The starting design is a 67-residue helical minibinder against tripartite motif-containing protein 16-like protein from Eupercaria, possibly a single domain of it.

Target: MAATKDDLRRYWTDLTLDPDTAHPELGLSEDCTEATYLERPPPVPDHPDRFDYWEEVLCRQPLEGRCYWELEWRGEQVCIGVSYKGIARKGDGNETRFGMNQLSWCLDCSVFGFSFWHNDERTDIKAAPSSRIGIFLDHEAGRLSFYTISESVDLIHRVQTTFTEPLYAGFEFYNYGDQVKLFHLKNLE

Starting binder: MEEYRELRREFKERVRELIAYVRRYFGRDPEIAEELEEALKDAYSSRDLEPGIRRLERLEERIEELE

The binder lies against a surface of strands and loops. On its first helix, R5, R8 and K12 meet target Y176, Y174 and Q77, respectively. Binder I19, along with K41 and Y44 on the second helix, rests against target F112. From the loop that follows, binder R47 reaches in among target W117, Y174 and E172, while D48 pairs with target R97.

All structures and binding effects here are computed, so experiments could show something different. Each round modifies the reference, meaning the best design up to that point.

## Round 1: R5Q/D42T/R47M

If R5Q/D42T/R47M is made, the binder is predicted to bind far worse, so the starting design remains the reference. The variant has no reliable placement on the target. Methionine cannot reproduce binder R47's salt bridge to target E172, a plausible cause. However, the changes also remove binder R5, which hydrogen-bonds to target Y176, and D42, which sits near the like-charged target D124.

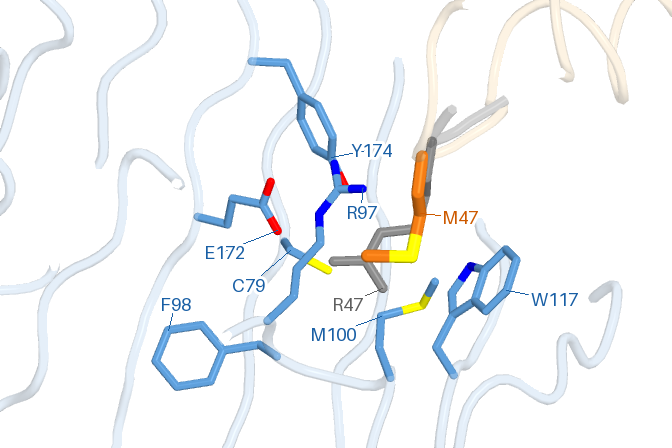
R47M near target R97, W117, E172 and Y174, with the old side chain gray, the new one orange and target residues blue. Here and below, any dashes link polar atoms that lie close in one sampled model; the text follows the consensus of the predictions, so the two can differ.

## Round 2: Y4K/R5H/K41F

What is modeled in this case is Y4K/R5H/K41F, and it appears to enhance binding. On the first helix, binder Y4 has no lasting contact, whereas K4 forms a salt bridge with target E55 and touches Y53. Binder H5 trades target Y176 for hydrogen bonds to E25 and Y37. On the second helix, binder F41 extends the lysine's contact with target F112 across G113, F114 and D124.

The binder shifts, and its R8 also pairs with target E55. Charge pairing and broader packing may both help. This variant becomes the reference.

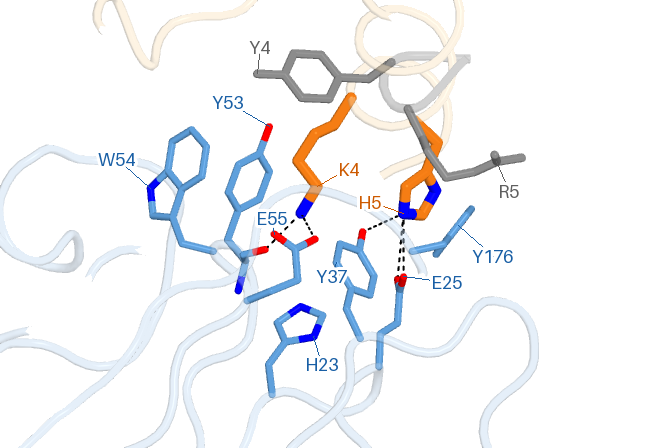
R5H and Y4K beside target E25, Y37, Y53, E55 and Y176.

## Round 3: R8K/S45H/R47Q

Taken as a set, R8K/S45H/R47Q appears to strongly disfavor binding in the prediction and is dropped. Binder K8 keeps the salt bridge to target E55 but loses arginine's hydrogen bonds to Y37 and the Y174 backbone. Binder H45 leaves target R122 to bond with D108. In the shifted pose, the shorter, neutral Q47 holds none of R47's contacts, which may be the largest cost.

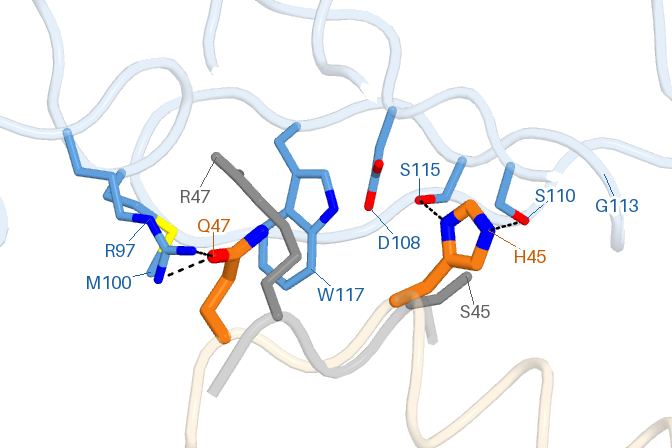
R47Q and S45H with target R97, M100, D108 and W117.

## Round 4: E37D/Y44I/S45T

From what the model says, E37D/Y44I/S45T likely diminishes binding greatly, and the reference stands. No dependable pose emerges. Binder E37 only grazes target F112 and S45 rests on R122, but Y44 spreads over target Q77, S110 and F112. Losing that broad ring is a reasonable suspect, though it is not tested alone.

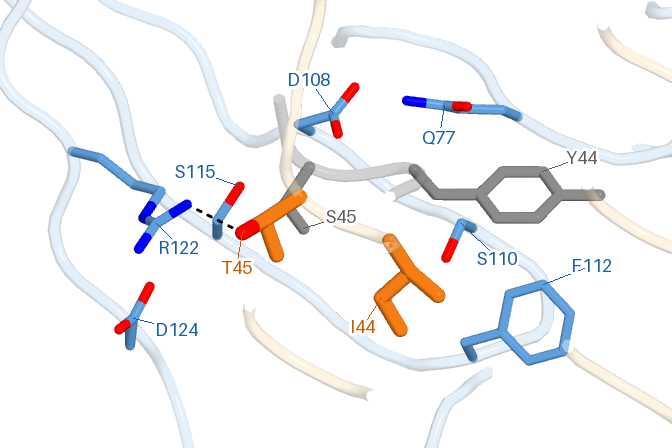
Y44I and S45T near target Q77, S110, F112 and R122.

## Round 5: M1D/E37L/S45A

With M1D/E37L/S45A, the binder is expected to bind better. At the binder's N-terminus, D1 hydrogen-bonds to target Y53, which methionine only brushes. Binder L37 packs against target F112, offering that ring a more suitable nonpolar partner than glutamate. Binder A45 keeps serine's contact with target R122. Their separate contributions are unknown, and all three carry forward.

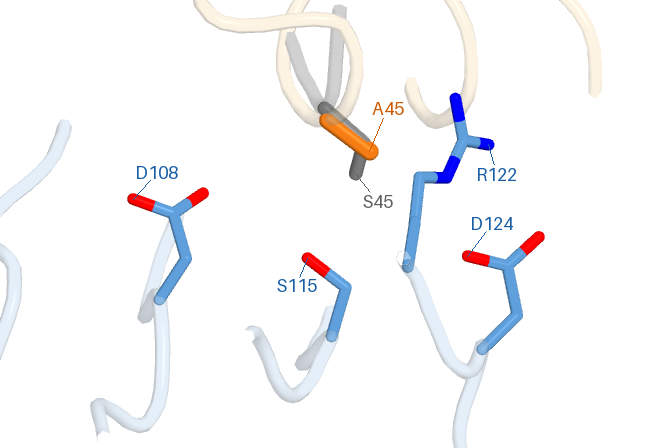
S45A among target D108, S115, R122 and D124.

## Round 6: S46T

Here S46T is modeled, and it appears to improve binding, giving a new reference. Serine, at the end of the binder's second helix, skims target W117 and R122, and threonine skims only R122, so local contacts do not explain the gain. Elsewhere, binder R8, K12 and R47 gain packing against target Y37, E76 and R97, respectively, while K4 leaves target Y53.

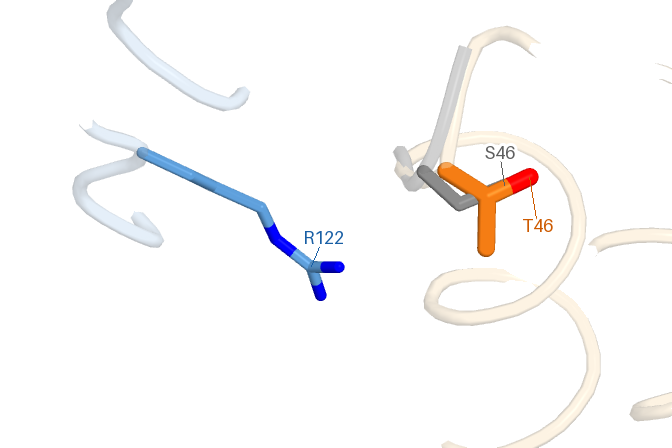
S46T beside target R122.

## Round 7: R9E/F41H/D48N

Taken together, R9E/F41H/D48N appears neutral for predicted binding and is not adopted. Binder position 9 makes no stable contact either way. Binder H41 still covers target F112, G113 and F114 and adds hydrogen bonds to D124 and the F114 backbone, suggesting that a polar ring can serve here. Binder N48 reduces the salt bridge with target R97 to a hydrogen bond, and R8 loses its pairing with target E55. Gains and losses may cancel.

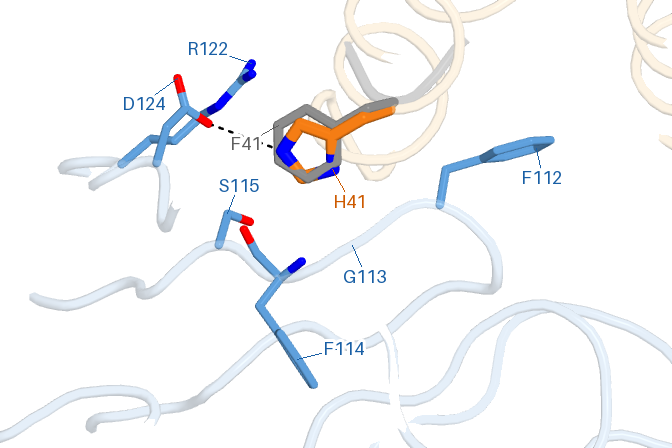
F41H against target F112, G113, F114 and D124.

## Round 8: K4R/H5L/L40R

According to the model, K4R/H5L/L40R likely weakens binding sharply, so it is set aside. The variant finds no convincing pose. Binder R4 retains the charge that pairs with target E55, but L5 cannot supply the hydrogen bond that H5 now makes to target Y176. L40R puts a long, charged side chain where leucine packs on target F112. Either of the last two could be responsible.

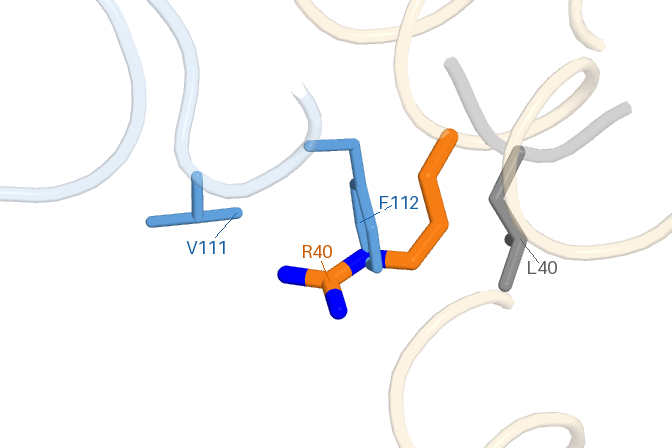
L40R near target V111 and F112, with the variant laid onto the reference pose.

## Round 9: R47Y

If R47Y is made, predicted binding becomes far worse, and arginine stays. Binder R47 packs against target M100, W117 and Y174, hydrogen-bonds to Y174 and the F98 backbone, and pairs with E172. With tyrosine, no trustworthy pose remains. This single change suggests that the pocket needs arginine's combination of reach, positive charge and hydrogen-bond donors, despite the nearby positive target R97.

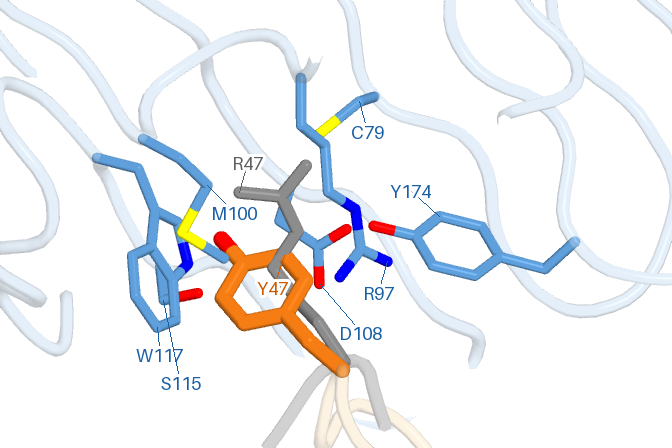
R47Y among target R97, M100, W117 and Y174, with the variant laid onto the reference pose.

## Round 10: L40F

The change modeled is L40F, and it appears to impair binding severely, leaving the reference as it is. Binder L40 packs on target F112, whereas the phenylalanine variant cannot be placed with confidence. Both side chains are hydrophobic, so size or shape probably matters here.

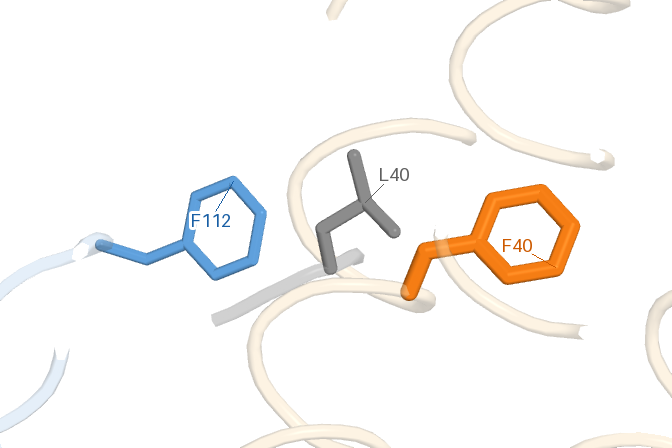
L40F next to target F112.

## Round 11: H5V/L40I/Y44H

As a group, H5V/L40I/Y44H appears highly unfavorable for modeled binding and is not kept. The pose is again uncertain. Binder V5 lacks the polar ring that meets target Y176, and I40 branches differently from the leucine against target F112. Binder H44 is shorter than the tyrosine, which now also hydrogen-bonds to target E76. Any of these could contribute.

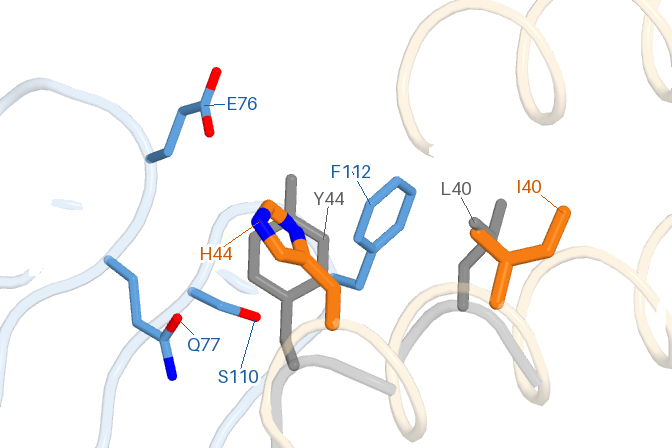
Y44H and L40I near target E76, Q77, S110 and F112, with the variant laid onto the reference pose.

## Round 12: G27E

From what the model says, G27E likely has little effect on binding, and glycine is retained. Neither residue, at the far end of the binder's first helix, holds a contact with the target. Binder R8 gains packing on target N175 and loses its salt bridge to E55, with no evident net effect.

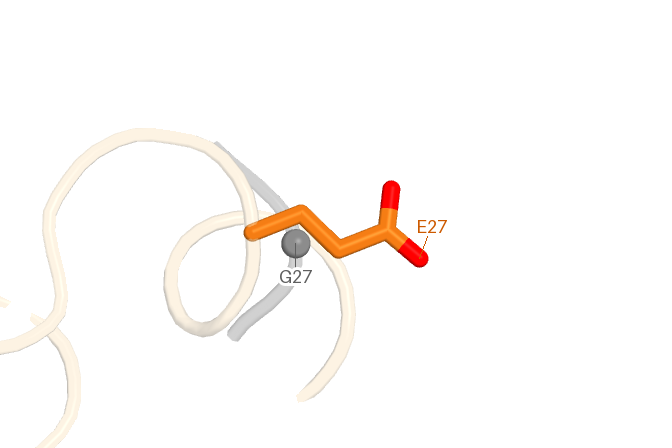
G27E, with no target residue close enough to be drawn.

## Round 13: F41I/T46Y/R47I

If F41I/T46Y/R47I is made, the binder is expected to bind much worse, so the reference holds. No pose is well supported. Binder I47 can neither pair with target E172 nor donate side-chain hydrogen bonds, consistent with round 9. The variant also gives up binder F41's ring against target F112 and adds bulk near target R122, so the blame cannot be divided.

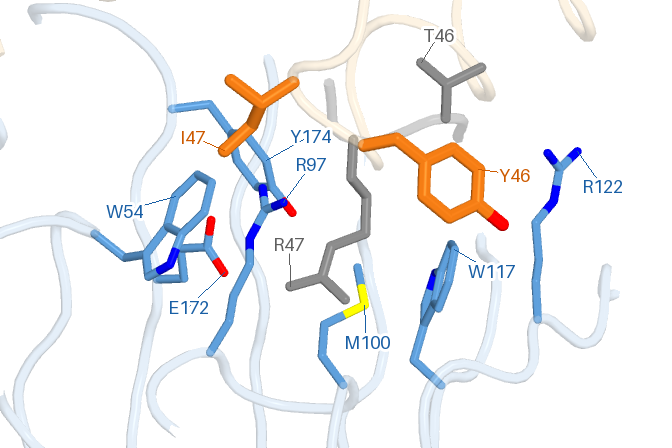
R47I and T46Y near target W117, R122, E172 and Y174, with the variant laid onto the reference pose.

## Round 14: K12M/Y44M/R47E

This round models K12M/Y44M/R47E, which appears to impair binding heavily and is discarded. The binder takes a different pose in which none of the new residues keeps a stable target contact. Binder K12 and Y44 both normally meet target E76. Glutamate at binder position 47 would, in the old pose, bring negative charge toward target D108 and E172, which may help explain the move.

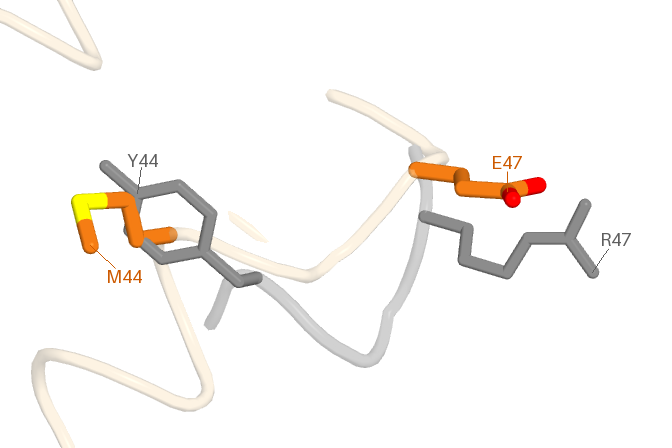
R47E and Y44M, with the old binder laid onto the new pose and no target residue close enough to be drawn.

## Round 15: R8V/F41K/A45Y

In combination, R8V/F41K/A45Y appears to strongly disfavor binding in the model, and it is not carried forward. Its placement is unresolved. Binder V8 cannot make arginine's polar links to target Y37, E55 and Y174. Binder K41 restores the starting residue, whose packing reached only target F112, and Y45 may crowd the space where alanine meets target R122.

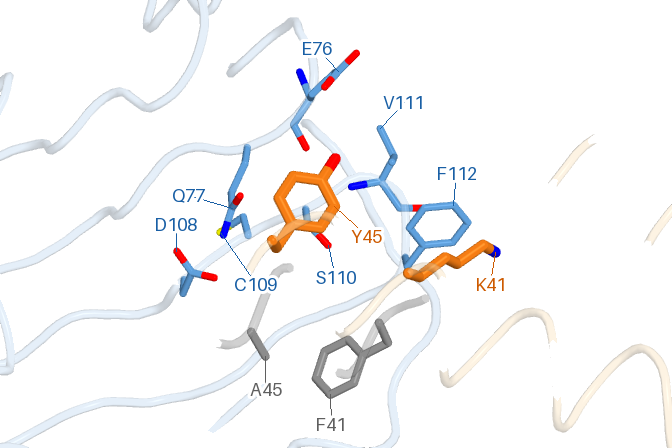
A45Y and F41K near target Q77, D108, S110 and F112, with the variant laid onto the reference pose.

## What the predictions favor

The best design is the round 6 reference, carrying M1D/Y4K/R5H/E37L/K41F/S45A/S46T. It has a confidently modeled interface and is predicted to bind far better than the start.

Final binder: DEEKHELRREFKERVRELIAYVRRYFGRDPEIAEELLEALFDAYATRDLEPGIRRLERLEERIEELE

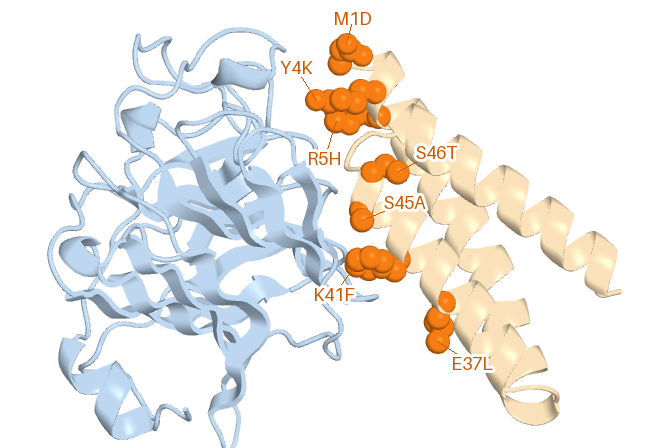
The final complex, with the target pale blue, the binder pale orange and side chains that differ from the start as orange spheres.

The predictions favor arginine at binder position 47, reaching target E172 between W117 and Y174. Around target F112, they favor close packing from binder I19, L37, L40, F41 and Y44, with histidine apparently tolerated at 41. On the first helix, the preferred design offers positive K4 and R8 to target E55 and a polar ring, H5, to target Y176. Beside target R122, it keeps small residues at binder positions 45 and 46, while binder D42 and D48 pair with target R122 and R97, respectively.

The clearest things to avoid are tyrosine at binder position 47 and phenylalanine at 40, each tested alone. Every other replacement of binder R47 or L40, and every replacement of R8 or Y44, also comes with much worse predicted binding, though only in combination with other changes.